Biochemist: The target is a co-chaperone DjlA N-terminal domain-containing protein from Hyphomicrobiales.

Target sequence: MTKSLDHHEALIYTMVTTSAVDRTMSGAELARIGEIVSHLPIFADYDANGLVDASQACGELLGSESGLDIVLDLVRSSLPMRLRETAYALALEIAAADLDVRPEETRFLELLAEALEIDMLTKSAIERGIRARNQVL

Starting antibody Fv: VH: QVQLVQSGAEVKKPGASVKVSCKASGYIITDYLMNWMRQAPGQGLEWMGWILANGSLLTYADKFQGRVTFTLDTSISTAYMELSRLRSDDTAVYYCARELDERNSQPAYWGQGTLVTVSS VL: DVVMTQSPLSLPVTLGQPASISCRSSQSLRGLFGTHSLHWYLQKPGQSPQLLIYLASNRASGVPDRFSGSGSGTDFTLKISRVEAEDVGVYYCMQNVFLLATFGQGTKLEIK

Co-folded model of the target and the binder:
Amino acid sequence: MTKSLDHHEALIYTMVTTSAVDRTMSGAELARIGEIVSHLPIFADYDANGLVDASQACGELLGSESGLDIVLDLVRSSLPMRLRETAYALALEIAAADLDVRPEETRFLELLAEALEIDMLTKSAIERGIRARNQVL
Amino acid sequence: QVQLVQSGAEVKKPGASVKVSCKASGYIITDYLMNWMRQAPGQGLEWMGWILANGSLLTYADKFQGRVTFTLDTSISTAYMELSRLRSDDTAVYYCARELDERNSQPAYWGQGTLVTVSS
Amino acid sequence: DVVMTQSPLSLPVTLGQPASISCRSSQSLRGLFGTHSLHWYLQKPGQSPQLLIYLASNRASGVPDRFSGSGSGTDFTLKISRVEAEDVGVYYCMQNVFLLATFGQGTKLEIK
């Protein structure tokens, strides 16, 4: 069966899954994940050369039957408690990068928050912060 | 208007290398994924891989791993595919193709093709 | 590797008649929540391939509405409601689940 992920892989799987809801992931979406991996402190010791391989491995799992459930379980079991909020925040940031968050992204974010057992106050605080950061007129 | 213009036909001997260029116009070459494909005479299309960003993200189809190299020269908006240790069965038309848009990665804008002939 | 299998490989059709091309994948192409990473291309004689249908059923810009795509999971179909002379060429299905792509063998459509 699947072995556990390290925390870098778990965060990457979270972002890839958010990007890939109901469509083929584009080059632009992968580049956005690459920017996060290049700049976020949690990835300072990550070999960025592994990003494409990790993204493709995630995609292969998502293509299997029950693939979303498998990925969510893997992410939950692989993340230290303190990084569960980080995973949710990154997923939301990826979803919010377009001006319109799609219904499929909203559904995934709900499933992710449930799988990671993020309490409602924490979830709402993250959502408000990301919304404020991405406001447009 | 997106346009991809490839370099001209080449004739090579077995064991040599070839470098095919693909000049992009109508968009910023680093913003979109560039695919490479080939098609042997009378045969179907074969995907070789893609390159993205400043060349920092790429993948090669397993069949070509170790023989193919993709690069970008962003200063002249040009992508390159280099295939080394050529064999006669590498004779094909080689294509570059840009992904459809920011949300859809399938190749949609194709170059005109570059015939590479490998013969002794 | 995902293997794409087309049927038929040769398709002679009378002008004005419908045509149907089948594509089968060795693995499900269904994405999360119901999209399918299956695309159709036409390569007319002497030309580069052109995108016809993406995500199983969406017509690309400029593609006539006589072309339609359908299917799910592993089984997909391209239909042409009324074949015209300009439709001659080789049709390919292609999958690119998570940026790893595979083409079918091609179906040569000819006017008989």

Structural biologist: Every structure here, and every gain, loss or tie, is computed rather than measured.

Biochemist: Numbering each chain sequentially, with H: for heavy, L: for light and no prefix for the target, what does L:threonine 35 to serine do?

Structural biologist: Predicted affinity holds steady, so the template stays. In CDR-L1, serine loses threonine's packing against Asp22 but keeps the hydrogen bond to its backbone, suggesting the methyl group is dispensable.

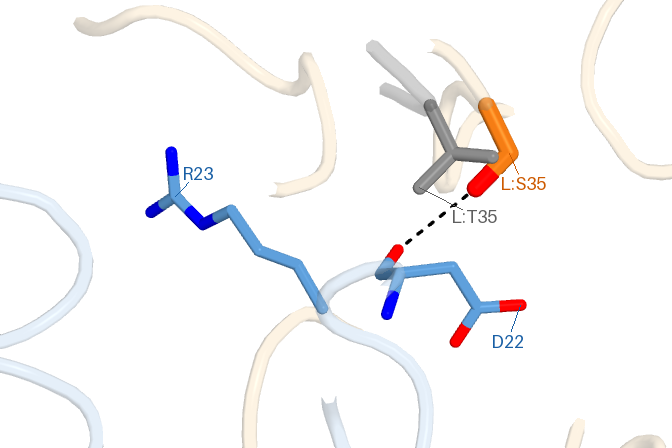
L:threonine 35 (gray) to serine (orange), with the target's Asp22 and Arg23 in blue. These views use one predicted model apiece and draw its polar contacts as dashes; the text follows the consensus of the predictions, so the two can differ.

Biochemist: And H:glutamate 102 to proline?

Structural biologist: Computed binding goes down sharply. H:Glu102 in CDR-H3 hydrogen-bonds to Ser26 through its backbone. The variant has no reliable modelled pose, but proline, which lacks an amide hydrogen and restricts the backbone, could disrupt that arrangement.

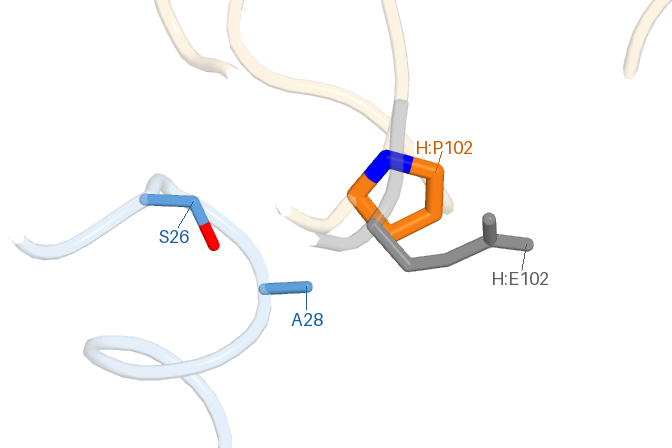
H:glutamate 102 to proline, with Ser26 and Ala28.

Biochemist: What about L:threonine 35 to histidine?

Structural biologist: It is computed to be neutral. Histidine preserves both the packing on Asp22 and the bond to its backbone. All three residues make that bond, which may explain the tolerance.

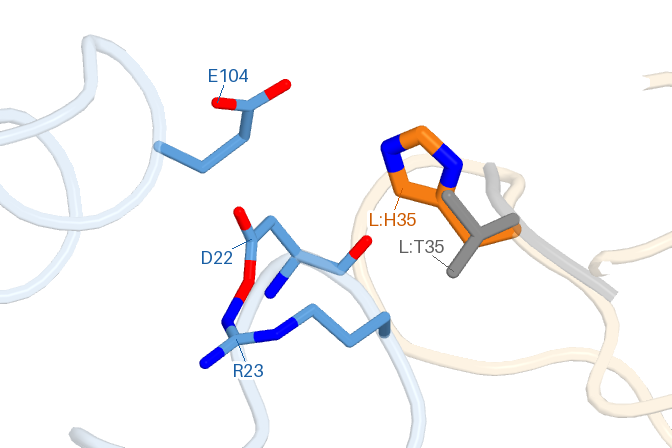
L:threonine 35 to histidine, with Asp22, Arg23 and Glu104.

Biochemist: How does L:glycine 31 to aspartate fare?

Structural biologist: It is strongly disfavored by the calculation. This CDR-L1 glycine only grazes Asp22, and the variant cannot be placed with confidence. Repulsion between neighboring carboxylates is a plausible cause.

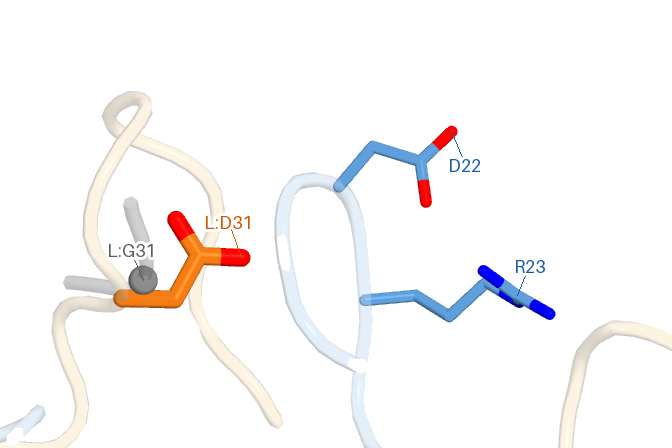
L:glycine 31 to aspartate, with Asp22 and Arg23.

Biochemist: And H:leucine 52 to glutamine?

Structural biologist: Predicted affinity falls steeply. H:Leu52 in CDR-H2 rests against Gly27 and Ala31 on a target helix. No dependable pose emerges for glutamine, whose polar amide probably suits that nonpolar patch poorly.

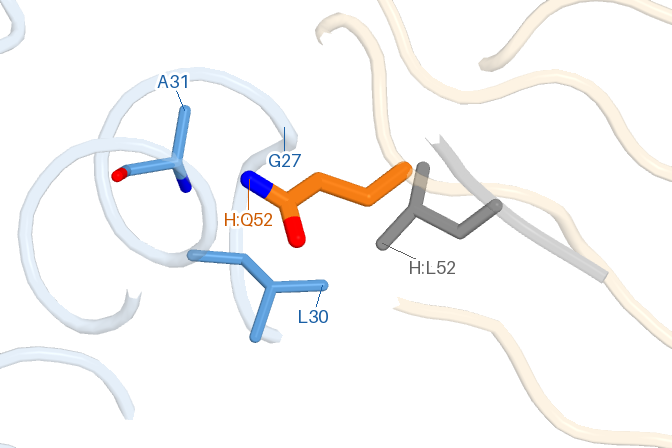
H:leucine 52 to glutamine, with Gly27, Leu30 and Ala31.

Biochemist: What happens with L:asparagine 96 to aspartate?

Structural biologist: Computed binding is about level, and the template stays. Either CDR-L3 residue just brushes Thr24. Elsewhere, H:Glu102 picks up packing on Ala28, without evident benefit.

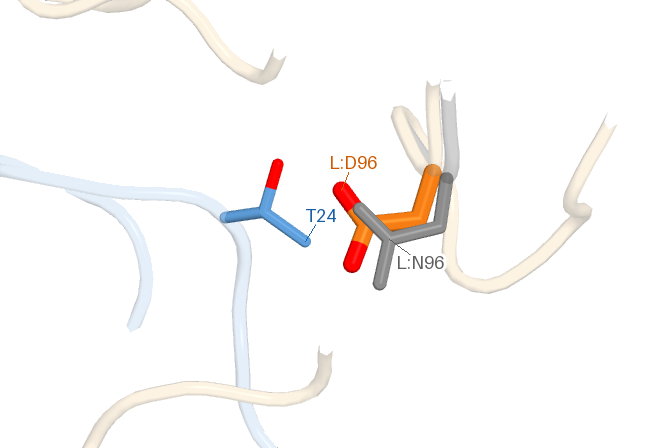
L:asparagine 96 to aspartate, with Thr24.

Biochemist: And L:leucine 32 to proline?

Structural biologist: Predicted affinity rises, and this variant becomes the template. Leucine contacts Val21, Leu62 and Leu68, whereas proline keeps only Leu68, so the contacts don't explain the gain. Proline might stiffen CDR-L1 in a useful shape.

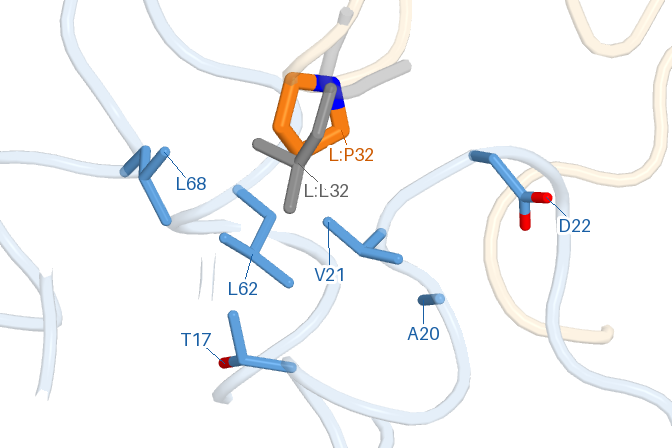
L:leucine 32 to proline, with Val21, Leu62 and Leu68.

Biochemist: What about H:leucine 33 to methionine?

Structural biologist: The mutation is predicted to boost binding and is carried forward. Both CDR-H1 side chains lie against Gly27, so no new contact accounts for it. Flexible methionine may fit more closely where glycine leaves the helix backbone exposed.

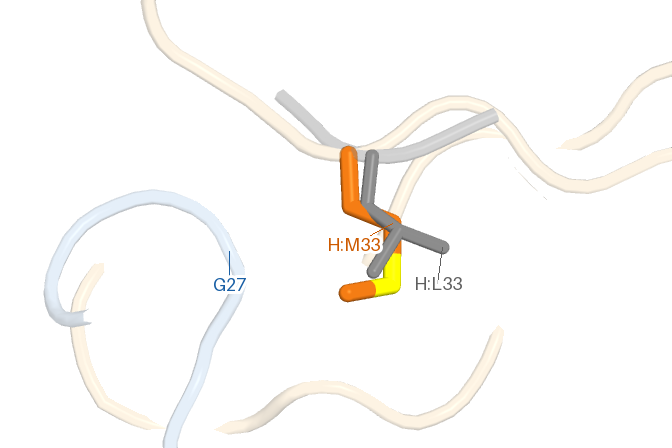
H:leucine 33 to methionine, with Gly27.

Biochemist: How does H:arginine 103 to glycine fare?

Structural biologist: It is computed to be highly unfavorable. In the template, this CDR-H3 arginine forms salt bridges with Asp98 and Glu105, hydrogen-bonds to the Asp100 backbone, and leans on Asp98 and the like-charged Arg102. Glycine merely skims Arg23, Thr24 and Ser26. H:Glu99 also loses its contacts with Ser26, Gly27 and Ala28, although L:Leu100 gains packing on Gln56. Removing the charge and loosening the loop may both contribute.

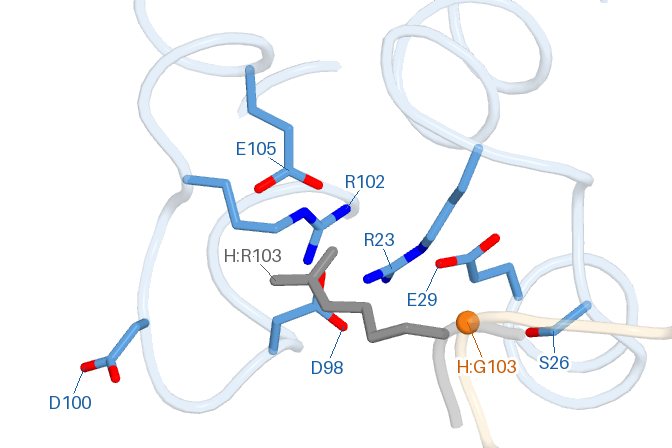
H:arginine 103 to glycine, with Asp98, Asp100, Arg102 and Glu105.

Biochemist: And L:phenylalanine 98 to tyrosine?

Structural biologist: Computed binding goes down a long way. Both rings sit in CDR-L3 against Gly59 and Glu60, leaving the loss unexplained locally. The hydroxyl may be hard to accommodate, and H:Arg103 now presses against Arg23, bringing positive charges together.

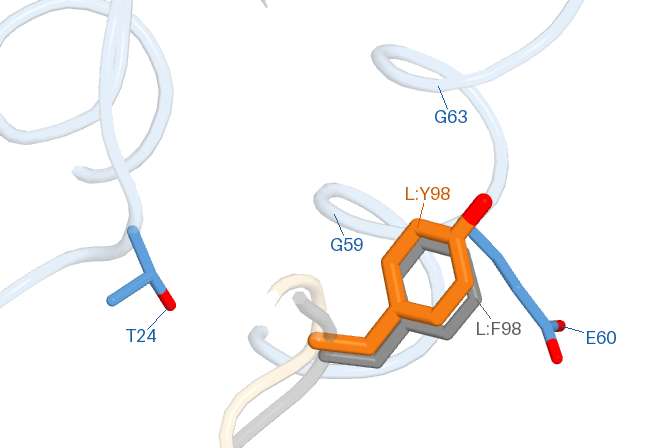
L:phenylalanine 98 to tyrosine, with Gly59 and Glu60.

Biochemist: What does H:leucine 52 to methionine do?

Structural biologist: It is predicted to diminish binding. Leucine covers Gly27, Leu30 and Ala31 in this template, while methionine reaches only Gly27, and H:Glu99 loses its packing there. Together with glutamine, this suggests that leucine's branched shape matters as well as its hydrophobicity.

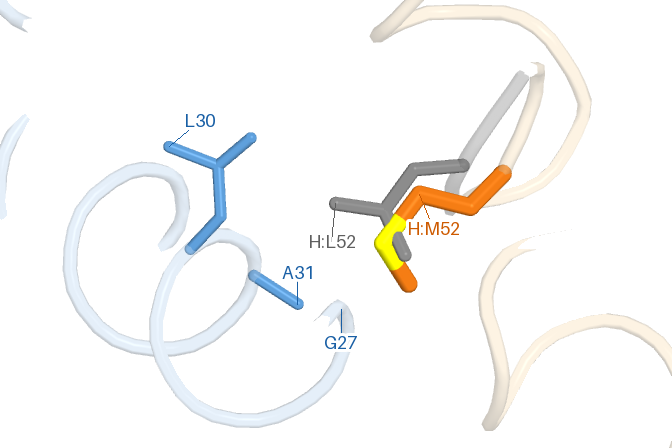
H:leucine 52 to methionine, with Gly27, Leu30 and Ala31.

Biochemist: And L:glycine 31 to phenylalanine?

Structural biologist: This is favored by the calculation and joins the template. Where glycine hardly reaches Asp22, the ring lies along Asp22, Arg23 and Thr24, and L:Phe33 gains a backbone-to-backbone hydrogen bond with Val21. Covering this target loop without adding negative charge probably helps.

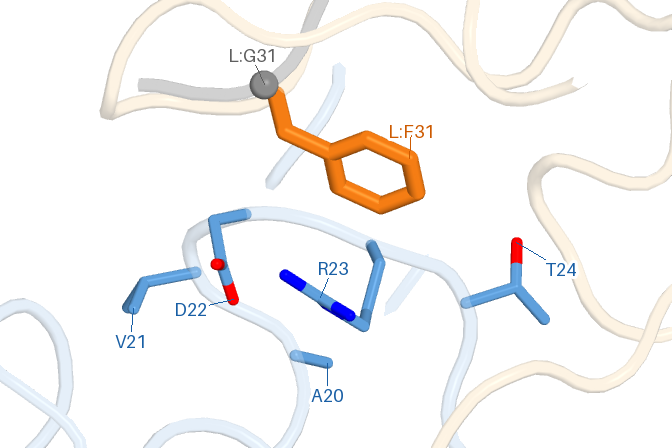
L:glycine 31 to phenylalanine, with Val21, Asp22, Arg23 and Thr24.

Biochemist: What about L:phenylalanine 98 to histidine?

Structural biologist: Predicted affinity hardly moves, so phenylalanine stays. Histidine keeps the contacts with Gly59 and Glu60, while H:Glu102 loses Ala28. Given the tyrosine result, the site may accept a smaller ring more readily than a longer one.

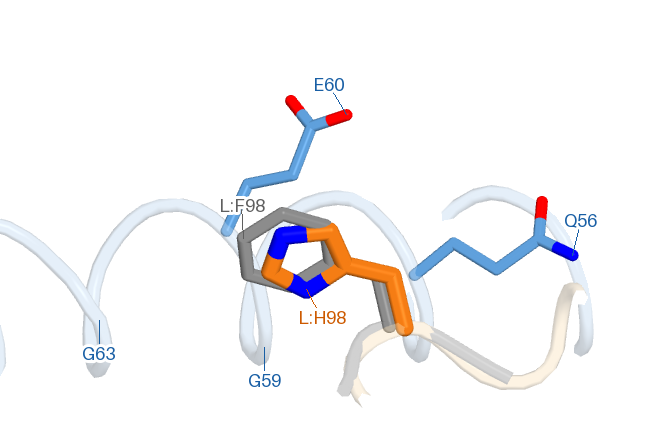
L:phenylalanine 98 to histidine, with Gly59 and Glu60.

Biochemist: And L:leucine 99 to valine?

Structural biologist: Predicted affinity falls sharply. Both CDR-L3 residues touch Gln56, though H:Leu57 loses its packing on Val52. The local contacts don't explain so large a drop; perhaps the shorter, beta-branched valine alters how the antibody sits on that helix.

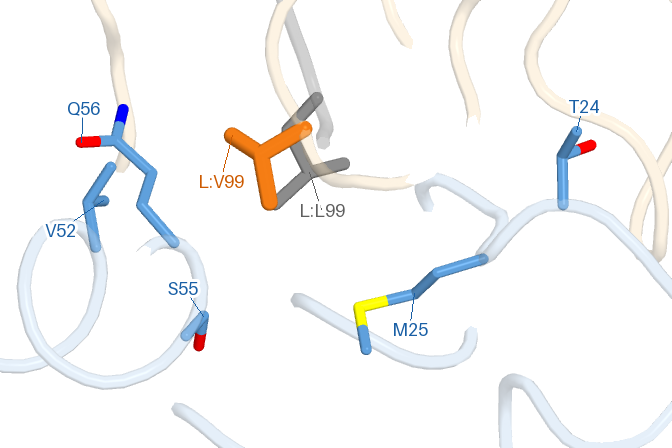
L:leucine 99 to valine, with Val52 and Gln56.

Biochemist: How does L:phenylalanine 31 to arginine fare?

Structural biologist: The calculation rates them about equal, and phenylalanine remains. Arginine still lies against Asp22 and Arg23, trading the Thr24 contact for a hydrogen bond to the Gly59 backbone. A long, positive side chain apparently can stand in for the ring.

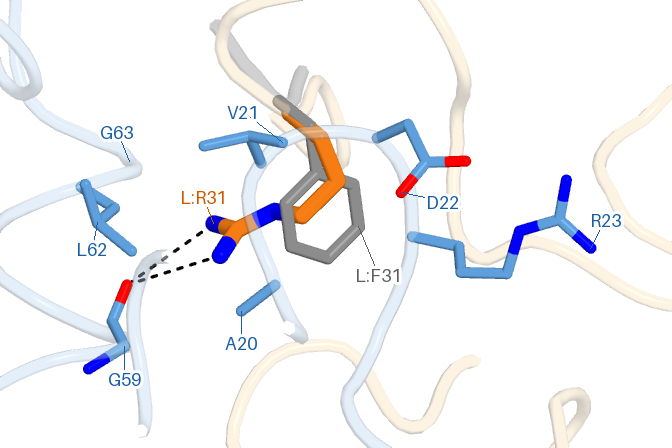
L:phenylalanine 31 to arginine, with Asp22, Arg23 and Gly59.

Biochemist: What happens with L:leucine 100 to tyrosine?

Structural biologist: Computed binding is essentially unchanged, so the template stands. This CDR-L3 leucine meets Gln56, whereas tyrosine finds no consistent partner. H:Leu57 also loses Leu30, and H:Glu102 loses Ala28, so these contacts may contribute little.

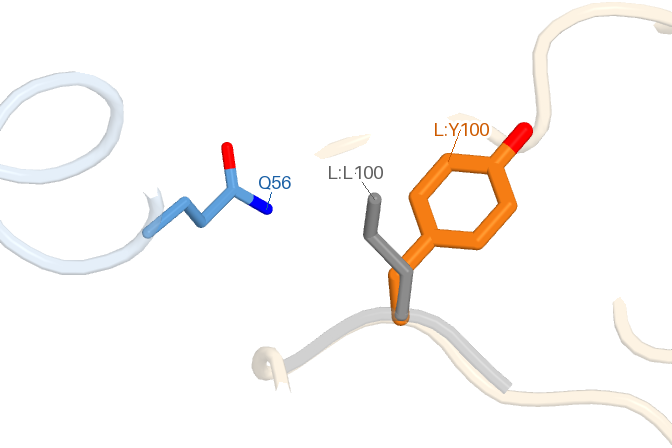
L:leucine 100 to tyrosine, with Gln56.

Biochemist: And H:aspartate 31 to lysine?

Structural biologist: The mutation is computed to be neutral and is not kept. In CDR-H1, aspartate scarcely reaches Ala28, and lysine only grazes Gly27 and Ala28, so the position is probably too peripheral for charge to matter. L:Phe33 loses its backbone bond to Val21 at no apparent cost.

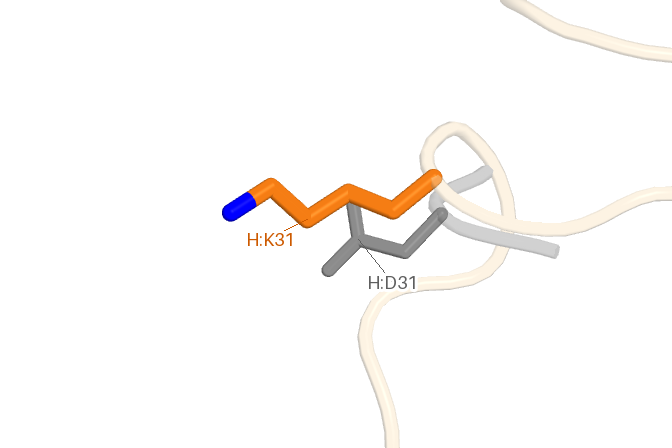
H:aspartate 31 to lysine, with no target residue near enough to draw.

Biochemist: Which variant ranks highest overall?

Structural biologist: The one combining L:leucine 32 to proline, H:leucine 33 to methionine and L:glycine 31 to phenylalanine. Its predicted binding is far better than the starting antibody's, and its interface is modelled with confidence.

Its sequence: VH: QVQLVQSGAEVKKPGASVKVSCKASGYIITDYMMNWMRQAPGQGLEWMGWILANGSLLTYADKFQGRVTFTLDTSISTAYMELSRLRSDDTAVYYCARELDERNSQPAYWGQGTLVTVSS VL: DVVMTQSPLSLPVTLGQPASISCRSSQSLRFPFGTHSLHWYLQKPGQSPQLLIYLASNRASGVPDRFSGSGSGTDFTLKISRVEAEDVGVYYCMQNVFLLATFGQGTKLEIK

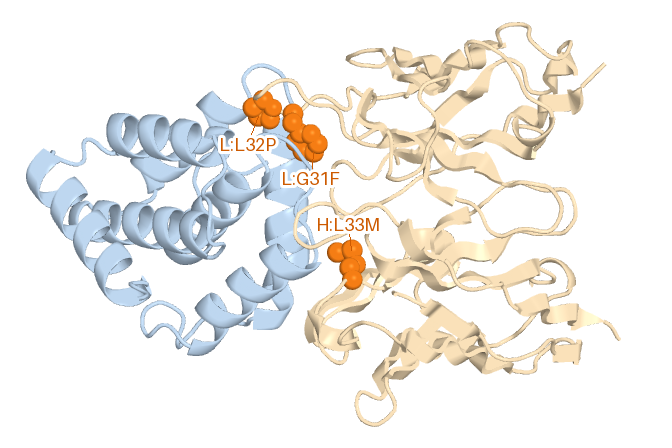
The whole final complex, with the target pale blue, the antibody pale orange and the mutated side chains as orange spheres.

Biochemist: So what does this target want from a binder?

Structural biologist: Along the loop from Val21 to Thr24, the predictions favor a large side chain, L:Phe31 or L:Arg31, followed by L:Pro32. Threonine, serine and histidine all serve at L:35, each bonding to the Asp22 backbone. On the helix beginning at Gly27, they favor nonpolar H:Met33 and branched H:Leu52. Against Gln56, Gly59 and Glu60, they favor L:Leu99 and a compact ring, L:Phe98 or L:His98.

In CDR-H3 they favor keeping the H:Glu102 backbone bond and H:Arg103, although the arginine's salt bridges are absent from the final model. H:Trp50, H:Leu57 and L:Phe33 supply further packing, but no variant tests them.

The predictions argue against aspartate at L:31, tyrosine at L:98, valine at L:99, glutamine or methionine at H:52, proline at H:102 and glycine at H:103.